Redesigning a minibinder against a radical SAM protein

The target was a radical SAM protein from Bacillales, or possibly one domain of it: MSNYFHYVERLGIEIPVLDVDWEAYPSEVRVEILLRWEQIRGAIPDRIMKLEASIIYKQNQLDREDDFPTSCRLNSEIADLASIINDLHLWFRVNQDLESKTHH

The starting design was an 89-residue minibinder: SEEEAIKILKEAIEIIKKKYPELKEVFDALEEEIKKKGIPSDNMIFMLSDLNNIFFSVAKEFGLTDKESFKKLMKAYRELVEEVKKKFQ

Predicted structure:
Amino acid sequence: MSNYFHYVERLGIEIPVLDVDWEAYPSEVRVEILLRWEQIRGAIPDRIMKLEASIIYKQNQLDREDDFPTSCRLNSEIADLASIINDLHLWFRVNQDLESKTHH
Amino acid sequence: SEEEAIKILKEAIEIIKKKYPELKEVFDALEEEIKKKGIPSDNMIFMLSDLNNIFFSVAKEFGLTDKESFKKLMKAYRELVEEVKKKFQ
């Protein structure tokens, strides 16, 4: 059932992991993968919004922080959240890659 | 665009250098690192995250990490962030 998806703890979502070229899958399997991926992709914008809210919260703490080690920790946490959001944006656009491979 | 973001950052840094001439060398180094590493972010949240990363690296390089030195540096940096926010809308 989830043979084509792997949960990535850092991203908090399942990601498609395809072991062969897209064209090698039977059409029924390709439809199943696309439907599942659309469900997962549909949750990405809400997850990004929550991560952005966390960044804003931590930036507000950083703006009042005068302790260098604490500021470094807050900055690292913000940078990690920003990196996760960038990866989620990239994955949100993967639908085009799957469709492109199907036609080529 | 990255070019426009770098221009905004340079303008804001010049304002801060005039207000805090004792920190000129620090903000000169910040400007140089921005040019070297770039700021590829296309929105405020990510641009500020990139700026924070460079700033803390520069603060560490200058050894301005004790409470008194860092407090003075952070006063100037908060004002830099406010200038950047104004220019980004």

The site consisted of two helical stretches of the target and the acidic loop between them, E65, D66 and D67. From the binder's third helix, I45 lay against target E52 and I55, F46 against A82 and I85, and F56 against L62, F68, S71 and N75. Binder N52 and N53 hydrogen-bonded to target Q59 and N75, respectively. The binder's fourth helix faced the acidic loop through F70, K71 and R78.

All structures and binding outcomes here were computer predictions, not measurements. Each round made one or more replacements in the parent, the best binder so far.

In round 1, I45L/F70L/R78L left the design a weaker predicted binder, and it was set aside. In the parent, I45 had touched target E52 and I55, F70 had rested on D66, D67, F68 and S71, and R78 had formed a salt bridge with D66 and hydrogen bonds to the target backbone. Leucine offers neither an aromatic ring nor a charge, but the variant could not be placed reliably, and no single replacement could be blamed.

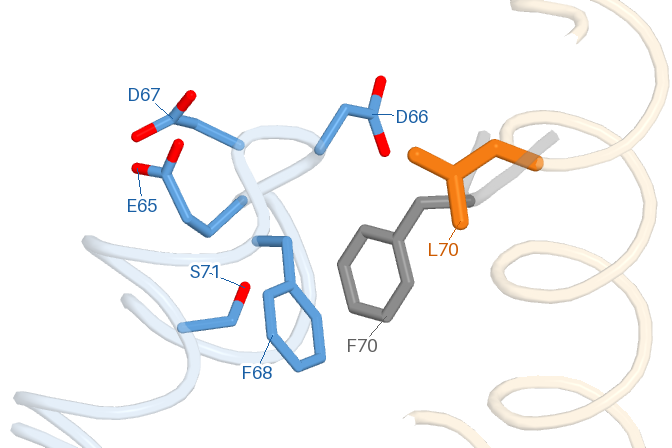
F70L is overlaid on the parent's pose near target D66, D67, F68 and S71, with the old side chain gray, the new one orange and target residues blue. These views use one predicted model apiece and draw its polar contacts as dashes; the description keeps to bonds found in a majority of the models.

Round 2 tried F56W, and predicted binding was greatly diminished. Phenylalanine had fitted against target L62, F68, S71 and N75, whereas tryptophan gave no dependable model of the complex. The larger double ring probably needed more room than this patch offered. The starting design remained the parent.

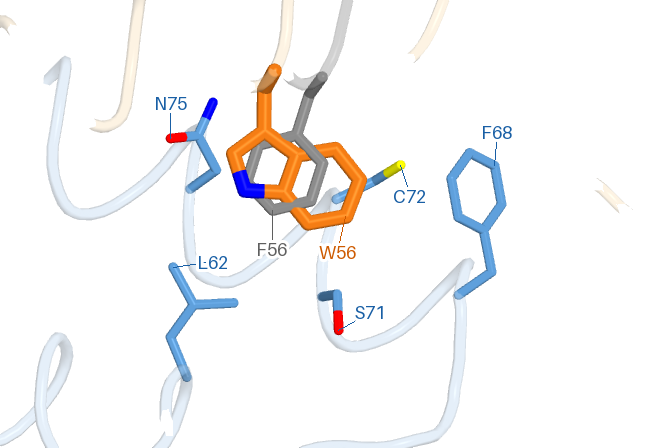
F56W is shown with target L62, F68, S71, C72 and N75.

Round 3 set F56L against the parent, and the predicted advantage went to the variant. Leucine kept the contacts with target F68, S71 and N75 and added C72. It gave up target L62, which binder N52 now touched. Taken with the tryptophan result, this suggested that a compact, branched hydrophobic side chain suited the patch better than an aromatic one. F56L was carried forward.

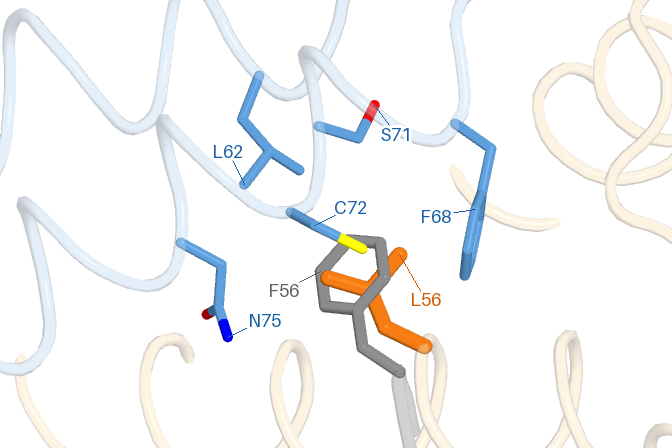
F56L is shown with target L62, F68, S71, C72 and N75.

In round 4, M74K was predicted to bind more strongly than the parent. Methionine, on the fourth helix, had simply leaned on target D63. Lysine held that contact and added hydrogen bonds to the backbone of target L62 and E65. Carbonyl oxygens at the end of a helix often lack partners, so a positively charged donor plausibly suited this spot, especially amid acidic residues. M74K joined the parent.

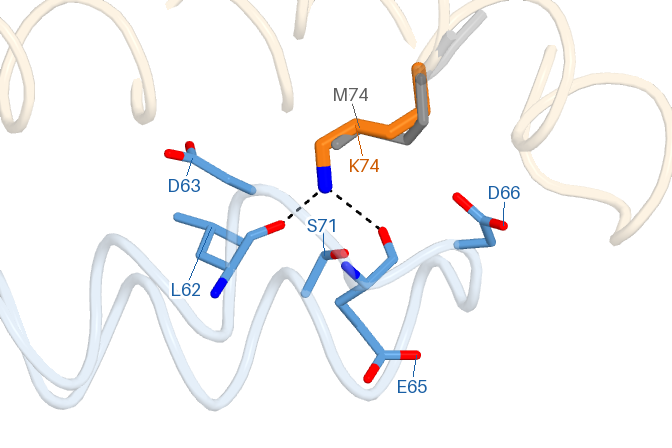
M74K is shown with target L62, D63, E65 and D66.

For N43K, in round 5, computed affinity stayed about level. The asparagine, in a binder loop, had made no lasting contact, while lysine formed a salt bridge with target E52. Exposed charges are already well solvated by water, which may be why pairing them brought no clear gain. The parent was retained.

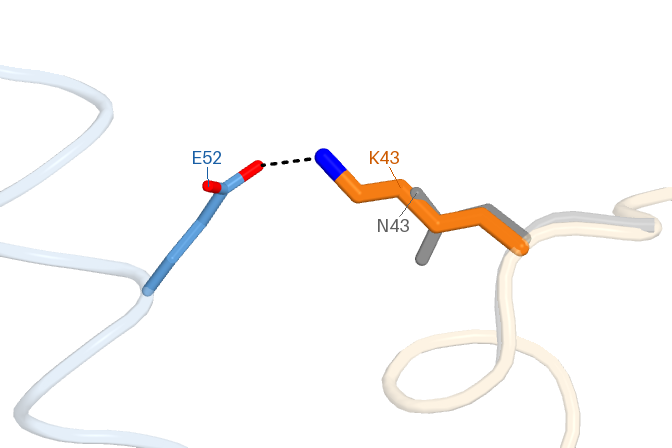
N43K is shown with target E52.

In round 6, F46S produced a weaker binder in the prediction and was dropped. In the current parent, the ring lay against target I85 and N86, but serine only grazed N86. The likely cost was the loss of hydrophobic cover over I85, which a small polar side chain could not supply.

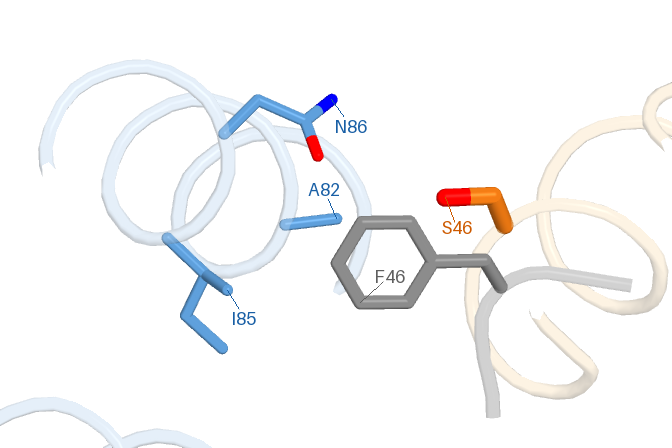
F46S is shown with target A82, I85 and N86.

Round 7 combined S1G/L23Y/D42K, and modelled binding was essentially preserved. All three positions lay in binder loops, and none engaged the target consistently before or after. Even the charge reversal at position 42 was apparently too remote from the acidic surface to matter. None was kept.

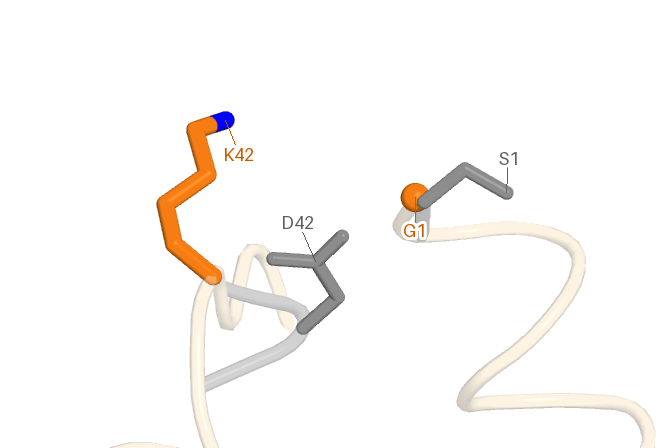
S1G and D42K are shown, with no target residue near enough to draw.

Round 8 compared M44L with the parent, and the prediction was a near tie. Although position 44 belonged to the third helix, neither methionine nor leucine made steady contact with the target. Neighbors along a helix point in different directions, so sitting beside binder I45 did not put it in the interface. The parent stood.

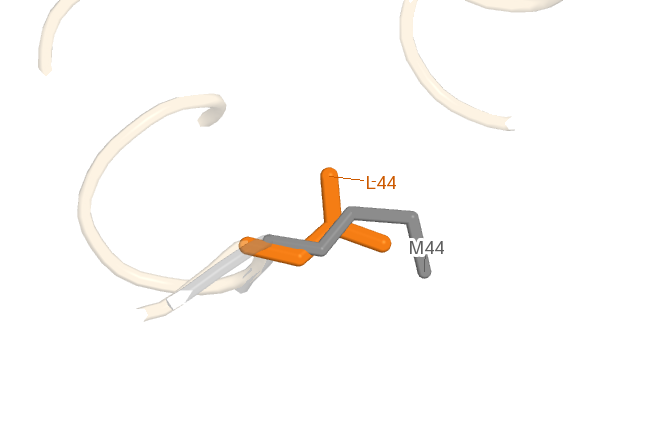
M44L is shown, with no target residue close enough to include.

In round 9, K71R was about equivalent to the parent in predicted binding. Both side chains reached from the fourth helix to lie against target D66. Exchanging one long, positive residue for another kept the same contact and added nothing evident, so lysine stayed.

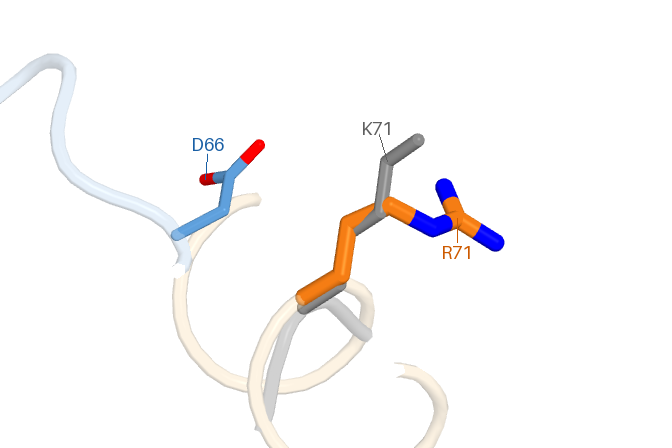
K71R is shown with target D66.

For N52Y, in round 10, predicted affinity fell. Tyrosine still touched target L62, reached S71 and N75, and hydrogen-bonded to S71, but it gave up the asparagine's bond to target Q59. Elsewhere, binder I45 gained a backbone hydrogen bond to Q59 while losing contact with target E52, and binder K85 lost its salt bridge with target D63. The bulky ring may have shifted the whole binder, costing more than its new contacts returned. It was not kept.

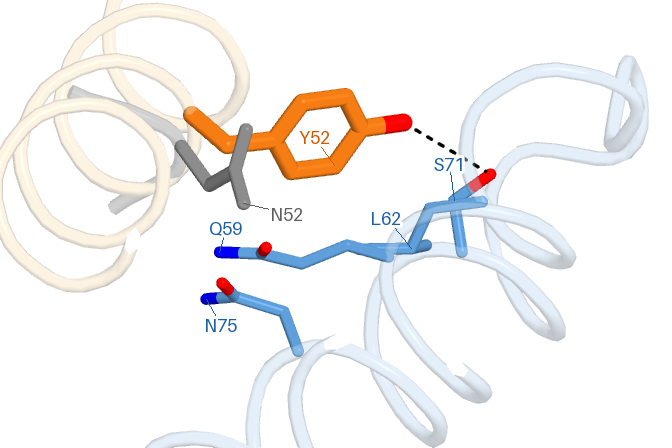
N52Y is shown with target Q59, L62, S71 and N75.

In round 11, K67E left a binder predicted to be about as good as the parent. The lysine, on the fourth helix, had only brushed target D66 and D67, and glutamate only brushed D66. An acid beside this loop might have been repelled, but the contact was presumably too marginal for charge to count. The parent was unchanged.

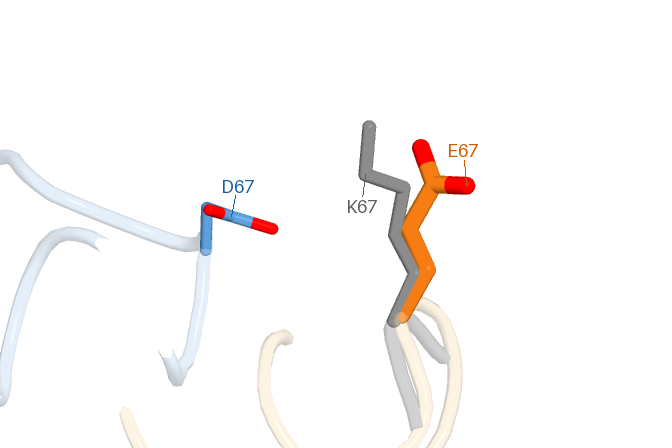
K67E is shown with target D67.

Round 12 tried F46N/S49W/K74M, and computed binding was sharply diminished, with no trustworthy placement on the target. F46N removed the ring from target I85 and N86. S49W put a large residue where serine had just reached target N75, I78 and A79, and K74M removed the donor to the backbone of target L62 and E65. Earlier rounds had favored F46 and K74, but the share of each replacement could not be separated here. The variant was discarded.

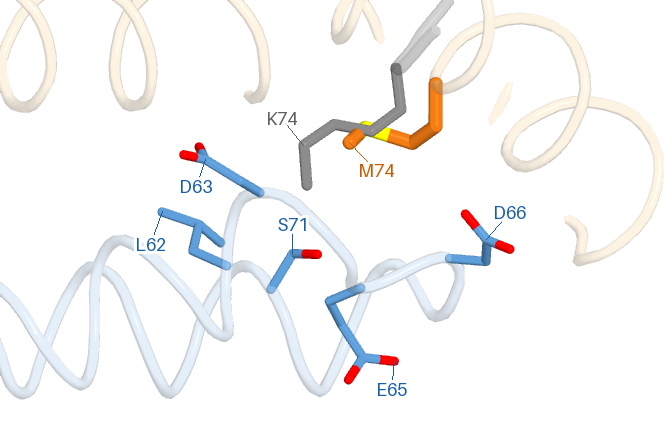
K74M is shown with target L62, D63, E65 and D66.

Round 13 set N52T/N53L/L56S against the parent, which kept the predicted advantage and its place. Binder T52 touched target L62 but lost the bond to Q59, and binder L53 touched target N75 without bonding to it. Binder S56 did hydrogen-bond to N75, but lost leucine's packing against target F68, S71 and C72. As in round 10, the binder's I45 backbone bonded to Q59 and its K85 parted from target D63. Lost packing at position 56 was a plausible cause, though not one tested alone.

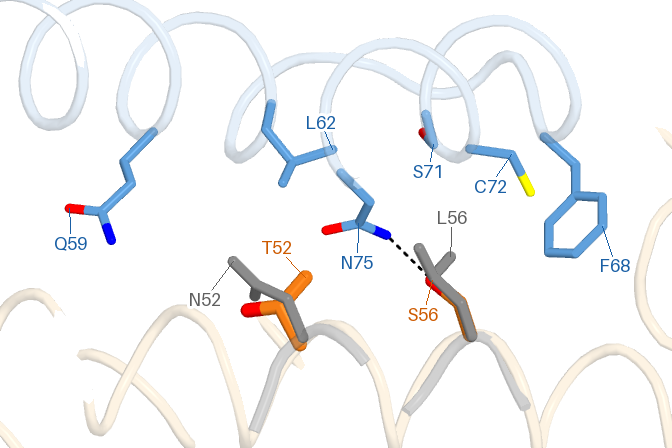
L56S and N52T are shown with target Q59, L62, F68, S71, C72 and N75.

In round 14, L48W/F70K/R78P was predicted to be far weaker than the parent and was rejected. No convincing complex emerged. Tryptophan added bulk where L48 had skimmed target Q59, and lysine replaced the ring lying on the target's loop and F68. Proline removed arginine's bonds to target D63 and D66 and could also have distorted the fourth helix. Any of these might have contributed.

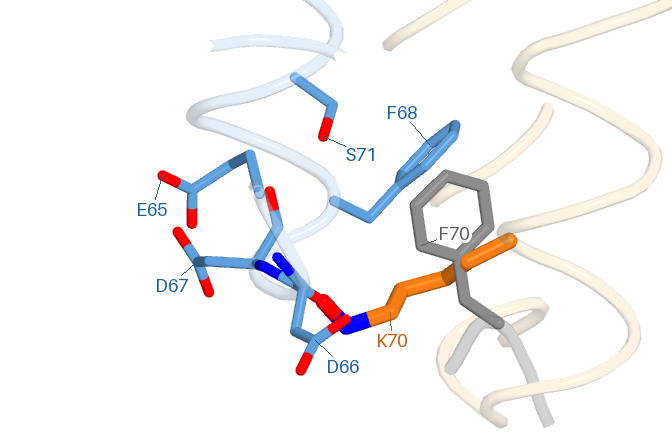
F70K is shown with target D66, D67, F68 and S71.

For N43K/M47V/N53Q, in round 15, predicted affinity rose, and all three replacements were carried forward. Binder K43 again paired with target E52, while position 47 had no steady contact as either residue. Binder Q53 only grazed target N75, losing the asparagine's hydrogen bond, and binder L48 settled against target Q59. Since N43K alone had made little difference, the other replacements or the combination probably mattered, but the contacts did not clearly explain the gain.

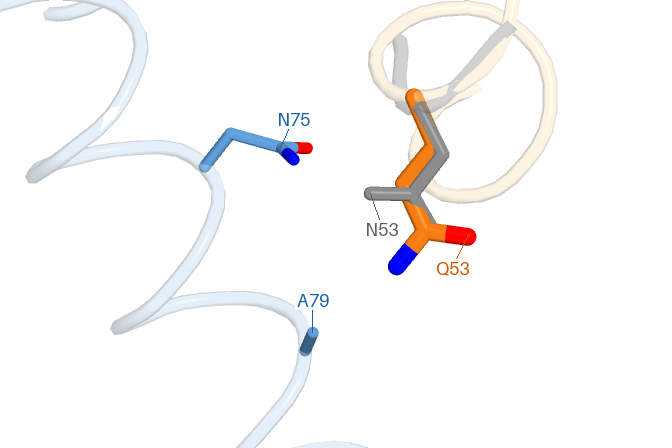
N53Q is shown with target N75 and A79.

In round 16, F70A left a far weaker predicted binder and was not kept. Phenylalanine had spread across target D66, D67, F68 and S71, and with alanine the binder could no longer be positioned with confidence. Unlike rounds 1 and 14, this round isolated position 70, suggesting that the broad ring anchored the fourth helix as a methyl group could not.

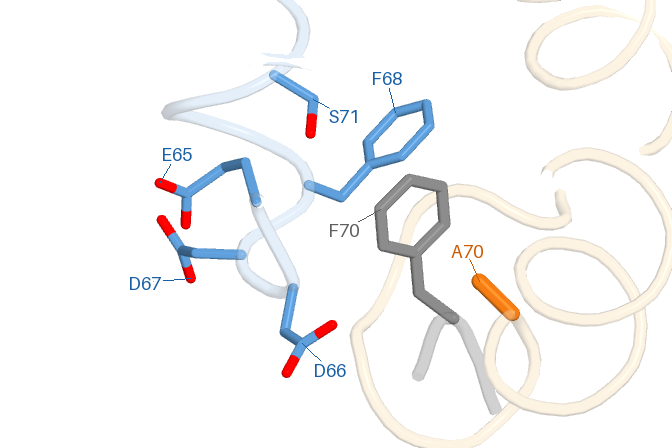
F70A is shown with target D66, D67, F68 and S71.

The best design was the variant from round 15, carrying N43K/M47V/N53Q/F56L/M74K relative to the start. It was predicted to bind far better than the starting design, with a confidently modelled interface.

Its sequence was: SEEEAIKILKEAIEIIKKKYPELKEVFDALEEEIKKKGIPSDKMIFVLSDLNQIFLSVAKEFGLTDKESFKKLKKAYRELVEEVKKKFQ

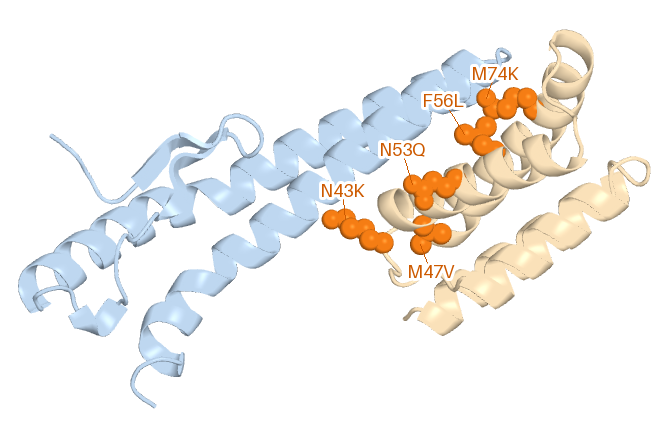
The whole final complex is shown with the target pale blue, the binder pale orange and side chains that differ from the start as orange spheres.

Overall, the predictions favored hydrophobic side chains sized to their patches. On the binder, that meant phenylalanine at 70 against target F68 and the adjoining loop, leucine at 56 against target F68, S71, C72 and N75, and phenylalanine at 46 against target A82 and I85. Binder I45 added packing on target E52, I55 and I56, and a compact asparagine at 52 bonded to target Q59.

Around the acidic loop, the predictions favored a positive hydrogen-bond donor at binder position 74, where lysine reached the target backbone. Binder R78 and K85 paired with target D66 and D63, although, like I45, neither was tested alone. The replacements to avoid were large aromatics at binder positions 52 and 56 and small residues at 46 and 70. Changing charge at the margins, as at binder positions 43 and 67, did little by itself for predicted binding.